The starting design is an 81-residue helical minibinder that rests its third and fourth helices against a YdeI/OmpD-associated family protein from Thermocaproicibacter melissae.

Target sequence: MMDDKKKSGAELPIGLMMSLAMNPDAMKNFSQLDDEKQSSVIRYIESANTGDEARTRIGDAVDELSKGNIQFFG

Starting binder sequence: SEDREEVERIIREEAEKAGLDLEKVLKRVEESDNPLVRLIDKMIEQMLSSEYEELSEEEKKEARAALANAFKMLREIFENQ

The two are predicted to dock like this:
Amino acid sequence: MMDDKKKSGAELPIGLMMSLAMNPDAMKNFSQLDDEKQSSVIRYIESANTGDEARTRIGDAVDELSKGNIQFFG
Amino acid sequence: SEDREEVERIIREEAEKAGLDLEKVLKRVEESDNPLVRLIDKMIEQMLSSEYEELSEEEKKEARAALANAFKMLREIFENQ
Repeated sequence: MMDDKKKSGAELPIGLMMSLAMNPDAMKNFSQLDDEKQSSVIRYIESANTGDEARTRIGDAVDELSKGNIQFFG
Repeated sequence: SEDREEVERIIREEAEKAGLDLEKVLKRVEESDNPLVRLIDKMIEQMLSSEYEELSEEEKKEARAALANAFKMLREIFENQ
């Protein structure tokens, strides 16, 4: 039952998850964000109205995370 | 289901390519409080969801590459204890 707490955060969009896995620095930086910031990244991507917009937002988020620019997400 | 069994086979294959014993790796992942390990665990579990079979063939190829990279990260983390 311990896993409930570890999974209480928002479910990751699959495109974000795949892009993070291809960018080790971005994945490390994302993993170190607190829950609020992780949720902000997810909401940024999920608020896209089209698949193309979502892909662009994923790219932007991963690029900024790889640089360590966490203020982009609040 | 058969979709889940296929995904489980793929996960095992990618772990083995990375030089990992899947059962040992999953146990260490379950026991870890490392944020990166927890994130990779979440990725694996989402891949086991029914959404994988809804992906295009190109997207499945990308997901498999992502999984391969995730196992490489796990190997490095566990080797650098």

On helix 3, Pro35, Leu36 and Leu39 cover the target's Met27, Lys28, Phe30 and Ser31, and Met43 lies against target Met17 and Ala21. The binder's Lys42 and Gln46 hydrogen-bond to the backbone of a target loop, at Ala10 and Leu12 respectively. Helix 4 meets target Met18 and Met22, and its Met73 reaches target Ala21, Pro24 and Met27.

All structures and binding effects here are computed, and none is measured. Each mutant is built on the baseline, the best design so far, and compared with it.

## Mutant 1: P35D+Q46G

Computed binding goes down with P35D+Q46G. Asp35 keeps the contact with target Ser31 and adds Gln32, but glycine gives up the hydrogen bond to target Leu12 and the packing against Met17. The binder shifts, and its Lys42 loses its backbone bond too. Losing this hold on the loop is a plausible cause, though neither replacement is tested alone.

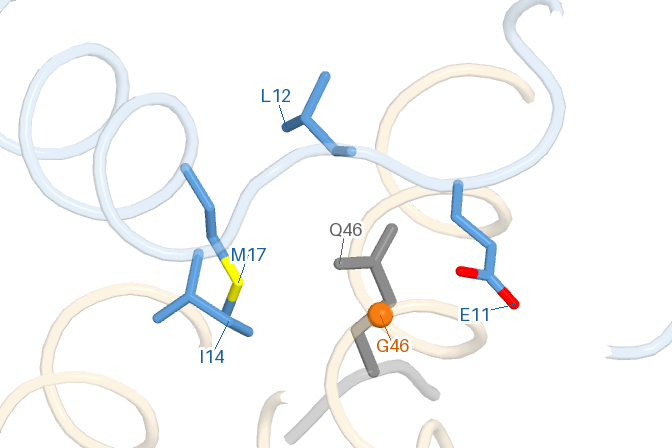
Q46G is shown with target Glu11, Leu12, Ile14 and Met17, the old side chain in gray, the new in orange and target residues in blue. Here and below, any dashes link polar atoms that lie close in one sampled model; a bond that most other predictions lack is treated as absent in the text.

## Mutant 2: E62A

E62A is less likely to bind, by the model. Alanine packs against target Met18, which the glutamate only grazed, but the binder moves. Its Lys42 trades the bond to target Ala10 for a salt bridge with target Asp35, possibly a poor exchange.

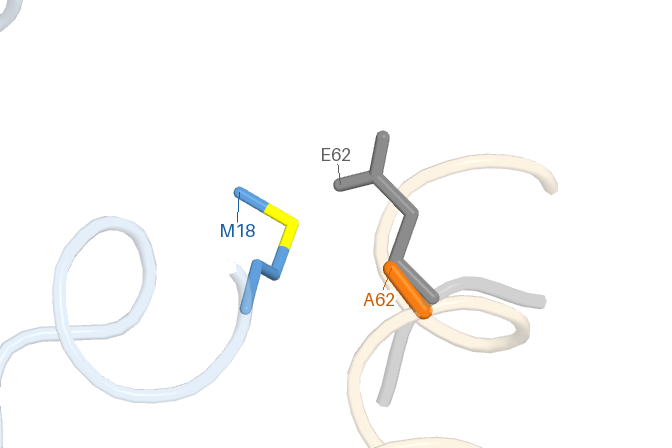
E62A is shown with target Met18, the old binder overlaid on the new pose.

## Mutant 3: A63Q

With A63Q, computed binding falls sharply. The alanine sits at the edge of target Met18, and the mutant cannot be placed reliably. A polar amide may suit this nonpolar spot badly, but there are no new contacts to confirm it.

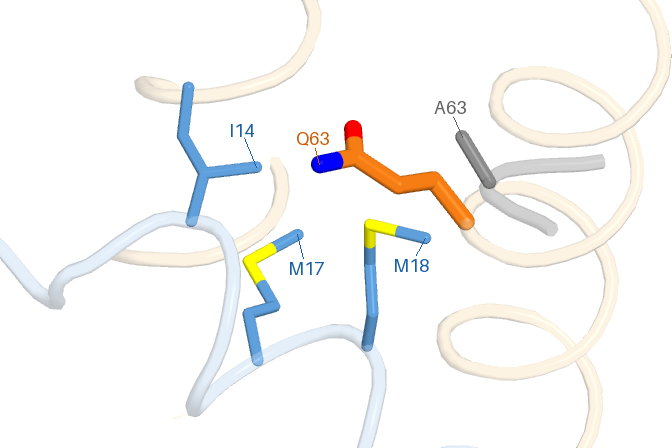
A63Q is shown with target Ile14, Met17 and Met18.

## Mutant 4: R38H+M43K

R38H+M43K is far less likely to bind, by the model, and yields no dependable pose. Binder Arg38 has no steady partner, whereas Met43 lies on target Met17 and Ala21. Burying a charge there is the likelier problem, although the histidine could contribute.

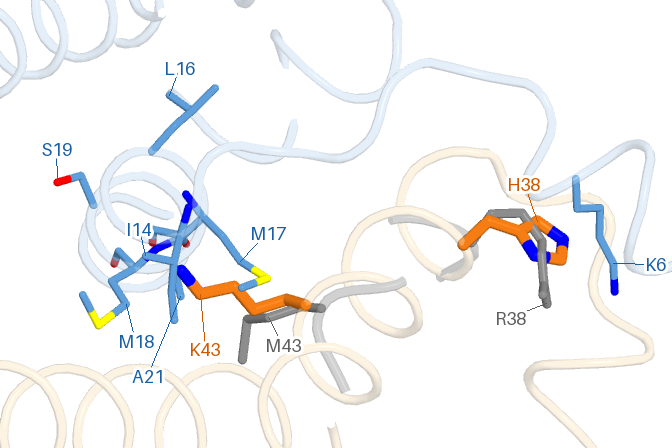
R38H+M43K is overlaid on the earlier pose, with target Lys6, Ile14, Met17, Met18 and Ala21 among the residues drawn.

## Mutant 5: L39F

L39F lowers computed binding. The ring keeps target Met27 and Phe30, leaves Ser31, and reaches Leu12 and Leu20. Meanwhile, binder Met43 and Ala65 lose target Ala21 and Met22 respectively, suggesting that the extra bulk disturbs the fit elsewhere.

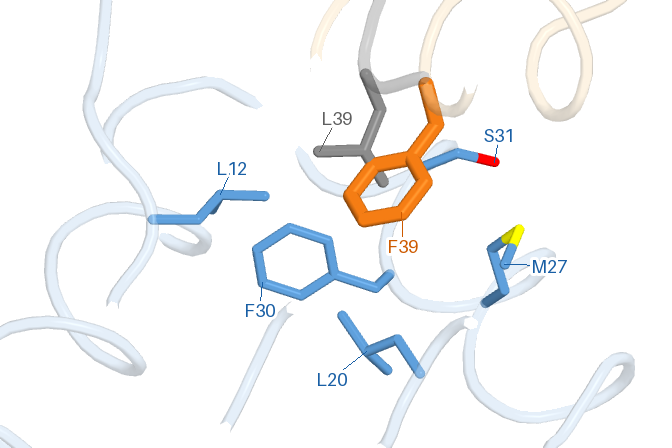
L39F is shown with target Leu12, Leu20, Met27, Phe30 and Ser31.

## Mutant 6: S50V

Computed binding goes up with S50V, which becomes the baseline. This loop serine had no stable contact, and valine just brushes target Ile14, which binder Leu55 now leaves. Binder Glu51 also no longer sits near target Glu11, so reduced charge repulsion may matter alongside the small nonpolar contact.

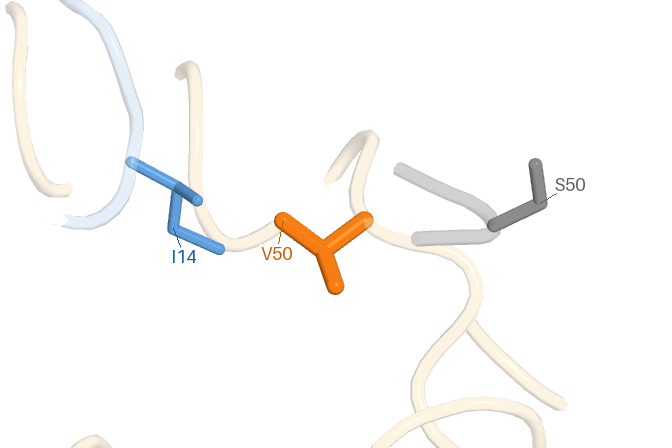
S50V is shown with target Ile14.

## Mutant 7: L36E+A63I

L36E+A63I is more likely to bind, by the model, and both replacements are carried forward. Glu36 leaves target Ser31 but stays against Met27 and Lys28, where the lysine's positive charge may suit it, though no salt bridge appears. Ile63 packs against target Met18, which alanine hardly reached, and binder Met43 gains target Met27. Either replacement could account for the gain.

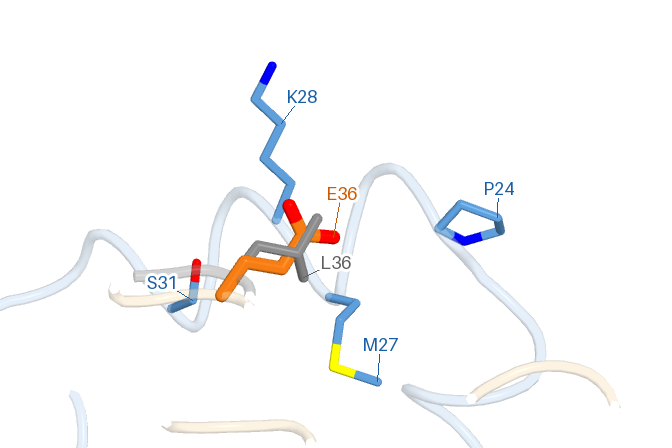
L36E is shown with target Pro24, Met27, Lys28 and Ser31.

## Mutant 8: R38E+K42G

R38E+K42G sends computed binding far down. Glu38 removes a like-charge pairing with target Lys6 but finds no partner. Gly42 loses the bond to target Ala10, and binder Gln46 stops packing against target Glu11 and Leu12. A looser grip on the loop seems to outweigh any electrostatic relief.

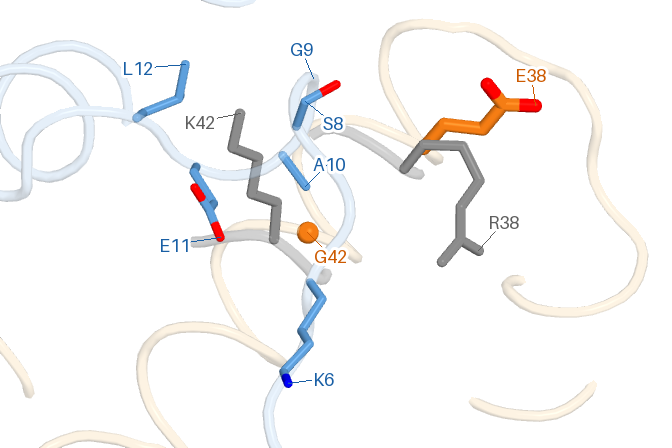
R38E+K42G is shown with target Lys6 and Ser8 through Leu12.

## Mutant 9: K42S+Q46F

By the model, K42S+Q46F is much less likely to bind. Both hydrogen bonds to the target loop disappear, and the binder repositions. Phe46 finds target Ile14 and Met17, but this nonpolar packing apparently cannot stand in for the two polar anchors.

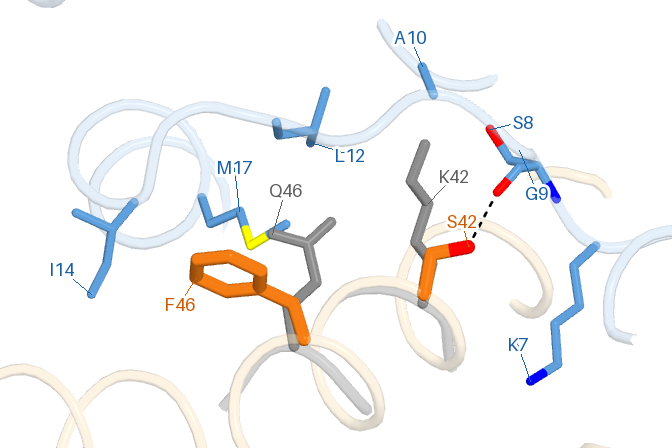
K42S+Q46F is shown with target Lys7 through Ala10, Leu12, Ile14 and Met17.

## Mutant 10: K42L+E62T

Computed binding drops with K42L+E62T. Leu42 packs against target Leu12 but cannot keep the bond to Ala10, while Thr62 holds the glutamate's contact with target Met18. Binder Ile40 and Met43 both lose target Met27. Leucine's packing may partly offset the missing bond, but the pairing leaves that uncertain.

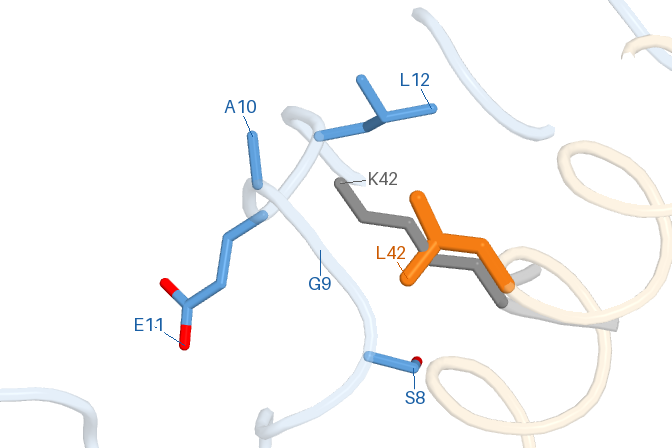
K42L is shown with target Ser8 through Leu12.

## Mutant 11: I63L

I63L leaves computed binding about the same. Both side chains rest on target Met18, which seems to accept either aliphatic shape. The baseline keeps Ile63.

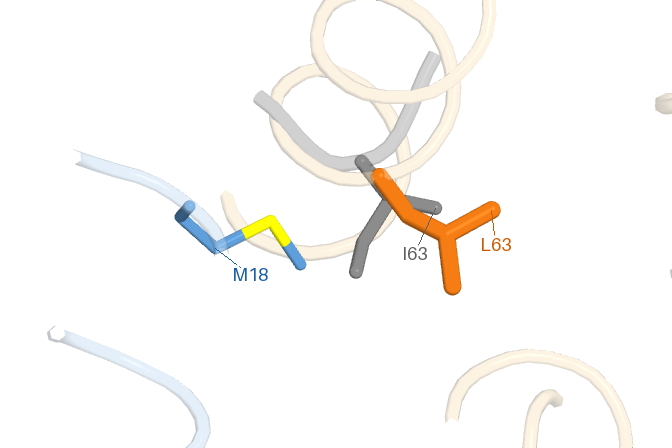
I63L is shown with target Met18.

## Mutant 12: E62W+M73S

With E62W+M73S, computed binding goes down steeply. Trp62 still meets target Met18, but the short, polar Ser73 abandons target Ala21, Pro24 and Met27. Binder Leu39 loses target Met27 as well. Uncovering this patch is probably costly, though tryptophan may share the blame.

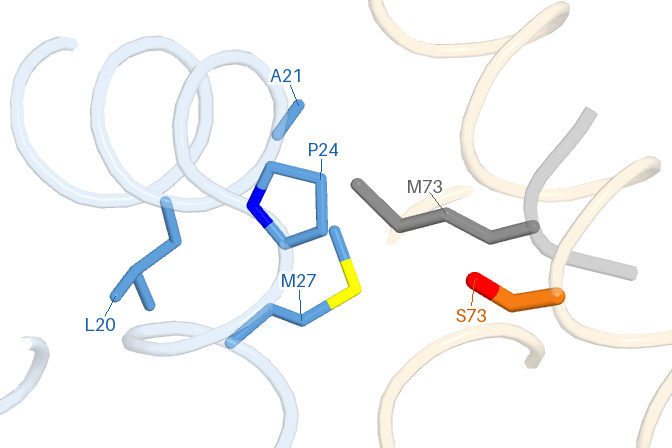
M73S is shown with target Leu20, Ala21, Pro24 and Met27.

## Mutant 13: K42A+E62N

The model makes K42A+E62N far less likely to bind. Asn62 stays on target Met18, while Ala42 forfeits the bond to target Ala10. Binder Gln46 loses its packing against target Glu11 and Leu12, and binder Met47 leaves target Met17. The resemblance to mutant 8 points toward the missing lysine without isolating it.

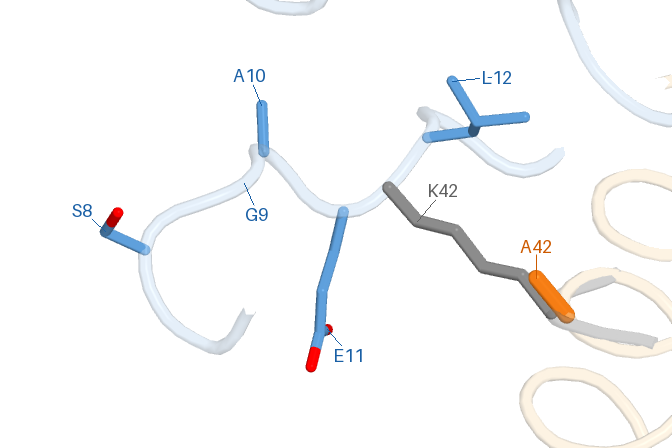
K42A is shown with target Ser8 through Leu12.

## Mutant 14: M43A

M43A reduces computed binding. Methionine spans target Met17, Ala21 and Met27, whereas alanine reaches only Met17. The binder settles differently, gaining contacts with target Met22 while its Gln46 loses packing. This central position seems to need more nonpolar bulk than a methyl group.

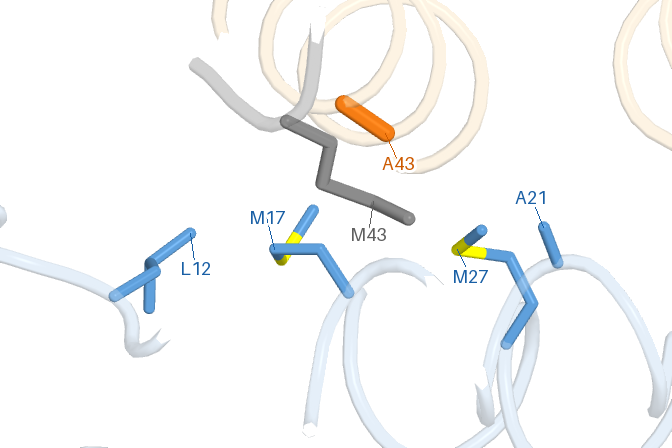
M43A is shown with target Leu12, Met17, Ala21 and Met27.

## Mutant 15: S32W+E62F

S32W+E62F is much less likely to bind, by the model. Binder position 32 has no lasting target contact before or after, and Phe62 adds target Met22 to Met18. Binder Met47 moves from target Met17 to Met18, and binder Asn69 loses its hydrogen bond to the backbone of target Ala21. That bond may matter, but the contacts do not clearly explain so large a fall.

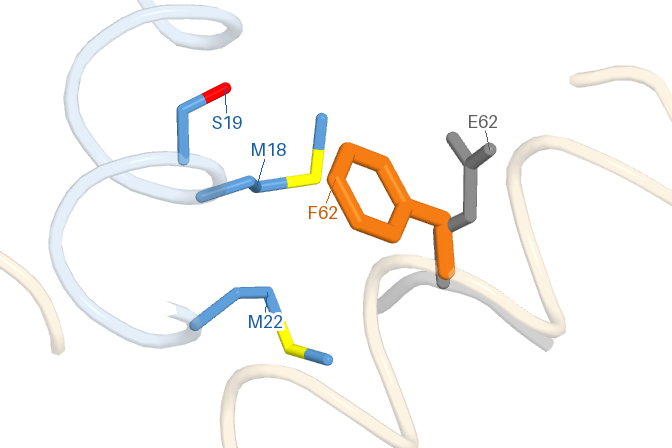
E62F is shown with target Met18, Ser19 and Met22.

## Mutant 16: M43I+M47F

Computed binding rises with M43I+M47F, and the pair joins the baseline. Ile43 keeps target Met17 and Met27 and exchanges Ala21 for Leu12. Phe47 spreads across target Ile14, Met17 and Met18, where methionine met only Met17. Fuller coverage of this hydrophobic surface is the likely reason, with each replacement's share unknown.

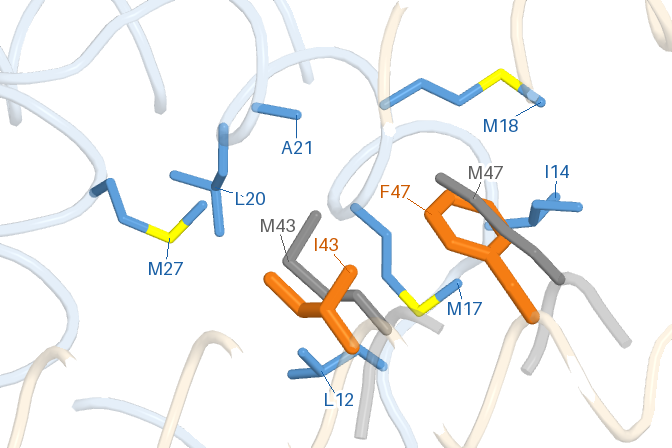
M43I+M47F is shown with target Leu12, Ile14, Met17, Met18, Leu20, Ala21 and Met27.

## Mutant 17: E51P+L55W

E51P+L55W is about as likely to bind as the baseline, by the model, and is not kept. Binder position 51 stays free of steady contacts. Trp55 gains target Met18, but binder Ile63 loses it and binder Phe47 loses target Ile14, so the changes may cancel.

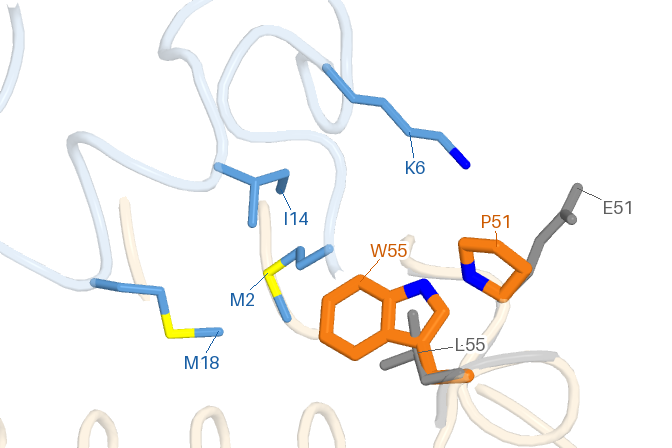
E51P+L55W is shown with target Met2, Lys6, Ile14 and Met18, the old binder overlaid on the new pose.

## The resulting design

The best design carries L36E+M43I+M47F+S50V+A63I. By the model, it is far more likely to bind than the start, and its interface is predicted with confidence.

Final binder sequence: SEDREEVERIIREEAEKAGLDLEKVLKRVEESDNPEVRLIDKIIEQFLSVEYEELSEEEKKEIRAALANAFKMLREIFENQ

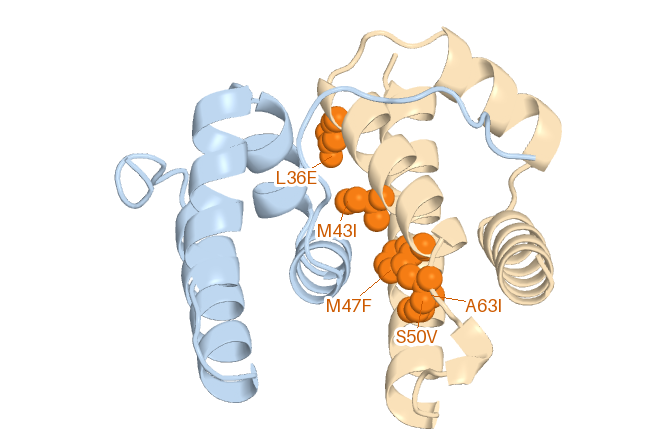
The whole final complex is shown with the target in pale blue, the binder in pale orange and the side chains that differ from the start as orange spheres.

The predictions favor a binder that covers the target's methionine-rich face with well-fitted nonpolar side chains. Binder Leu39, Ile40, Ile43 and Met73 gather around target Met27, while binder Phe47 spans target Ile14, Met17 and Met18. At the edges, valine suits position 50, isoleucine or leucine suits 63, and glutamate is accommodated at 36 beside target Lys28.

They also favor keeping the polar side chains that bond to the target's backbone: binder Lys42, Gln46 and Asn69, paired with target Ala10, Leu12 and Ala21 respectively. Binder Glu62 is best retained too, since every mutant replacing it has lower computed binding, although only alanine is tested alone.

The predictions argue against alanine at binder position 43, phenylalanine at 39 and glutamine at 63. On the less direct evidence of paired replacements, they also discourage lysine at 43, serine at 73 and any side chain at 42 or 46 that lets go of the target loop.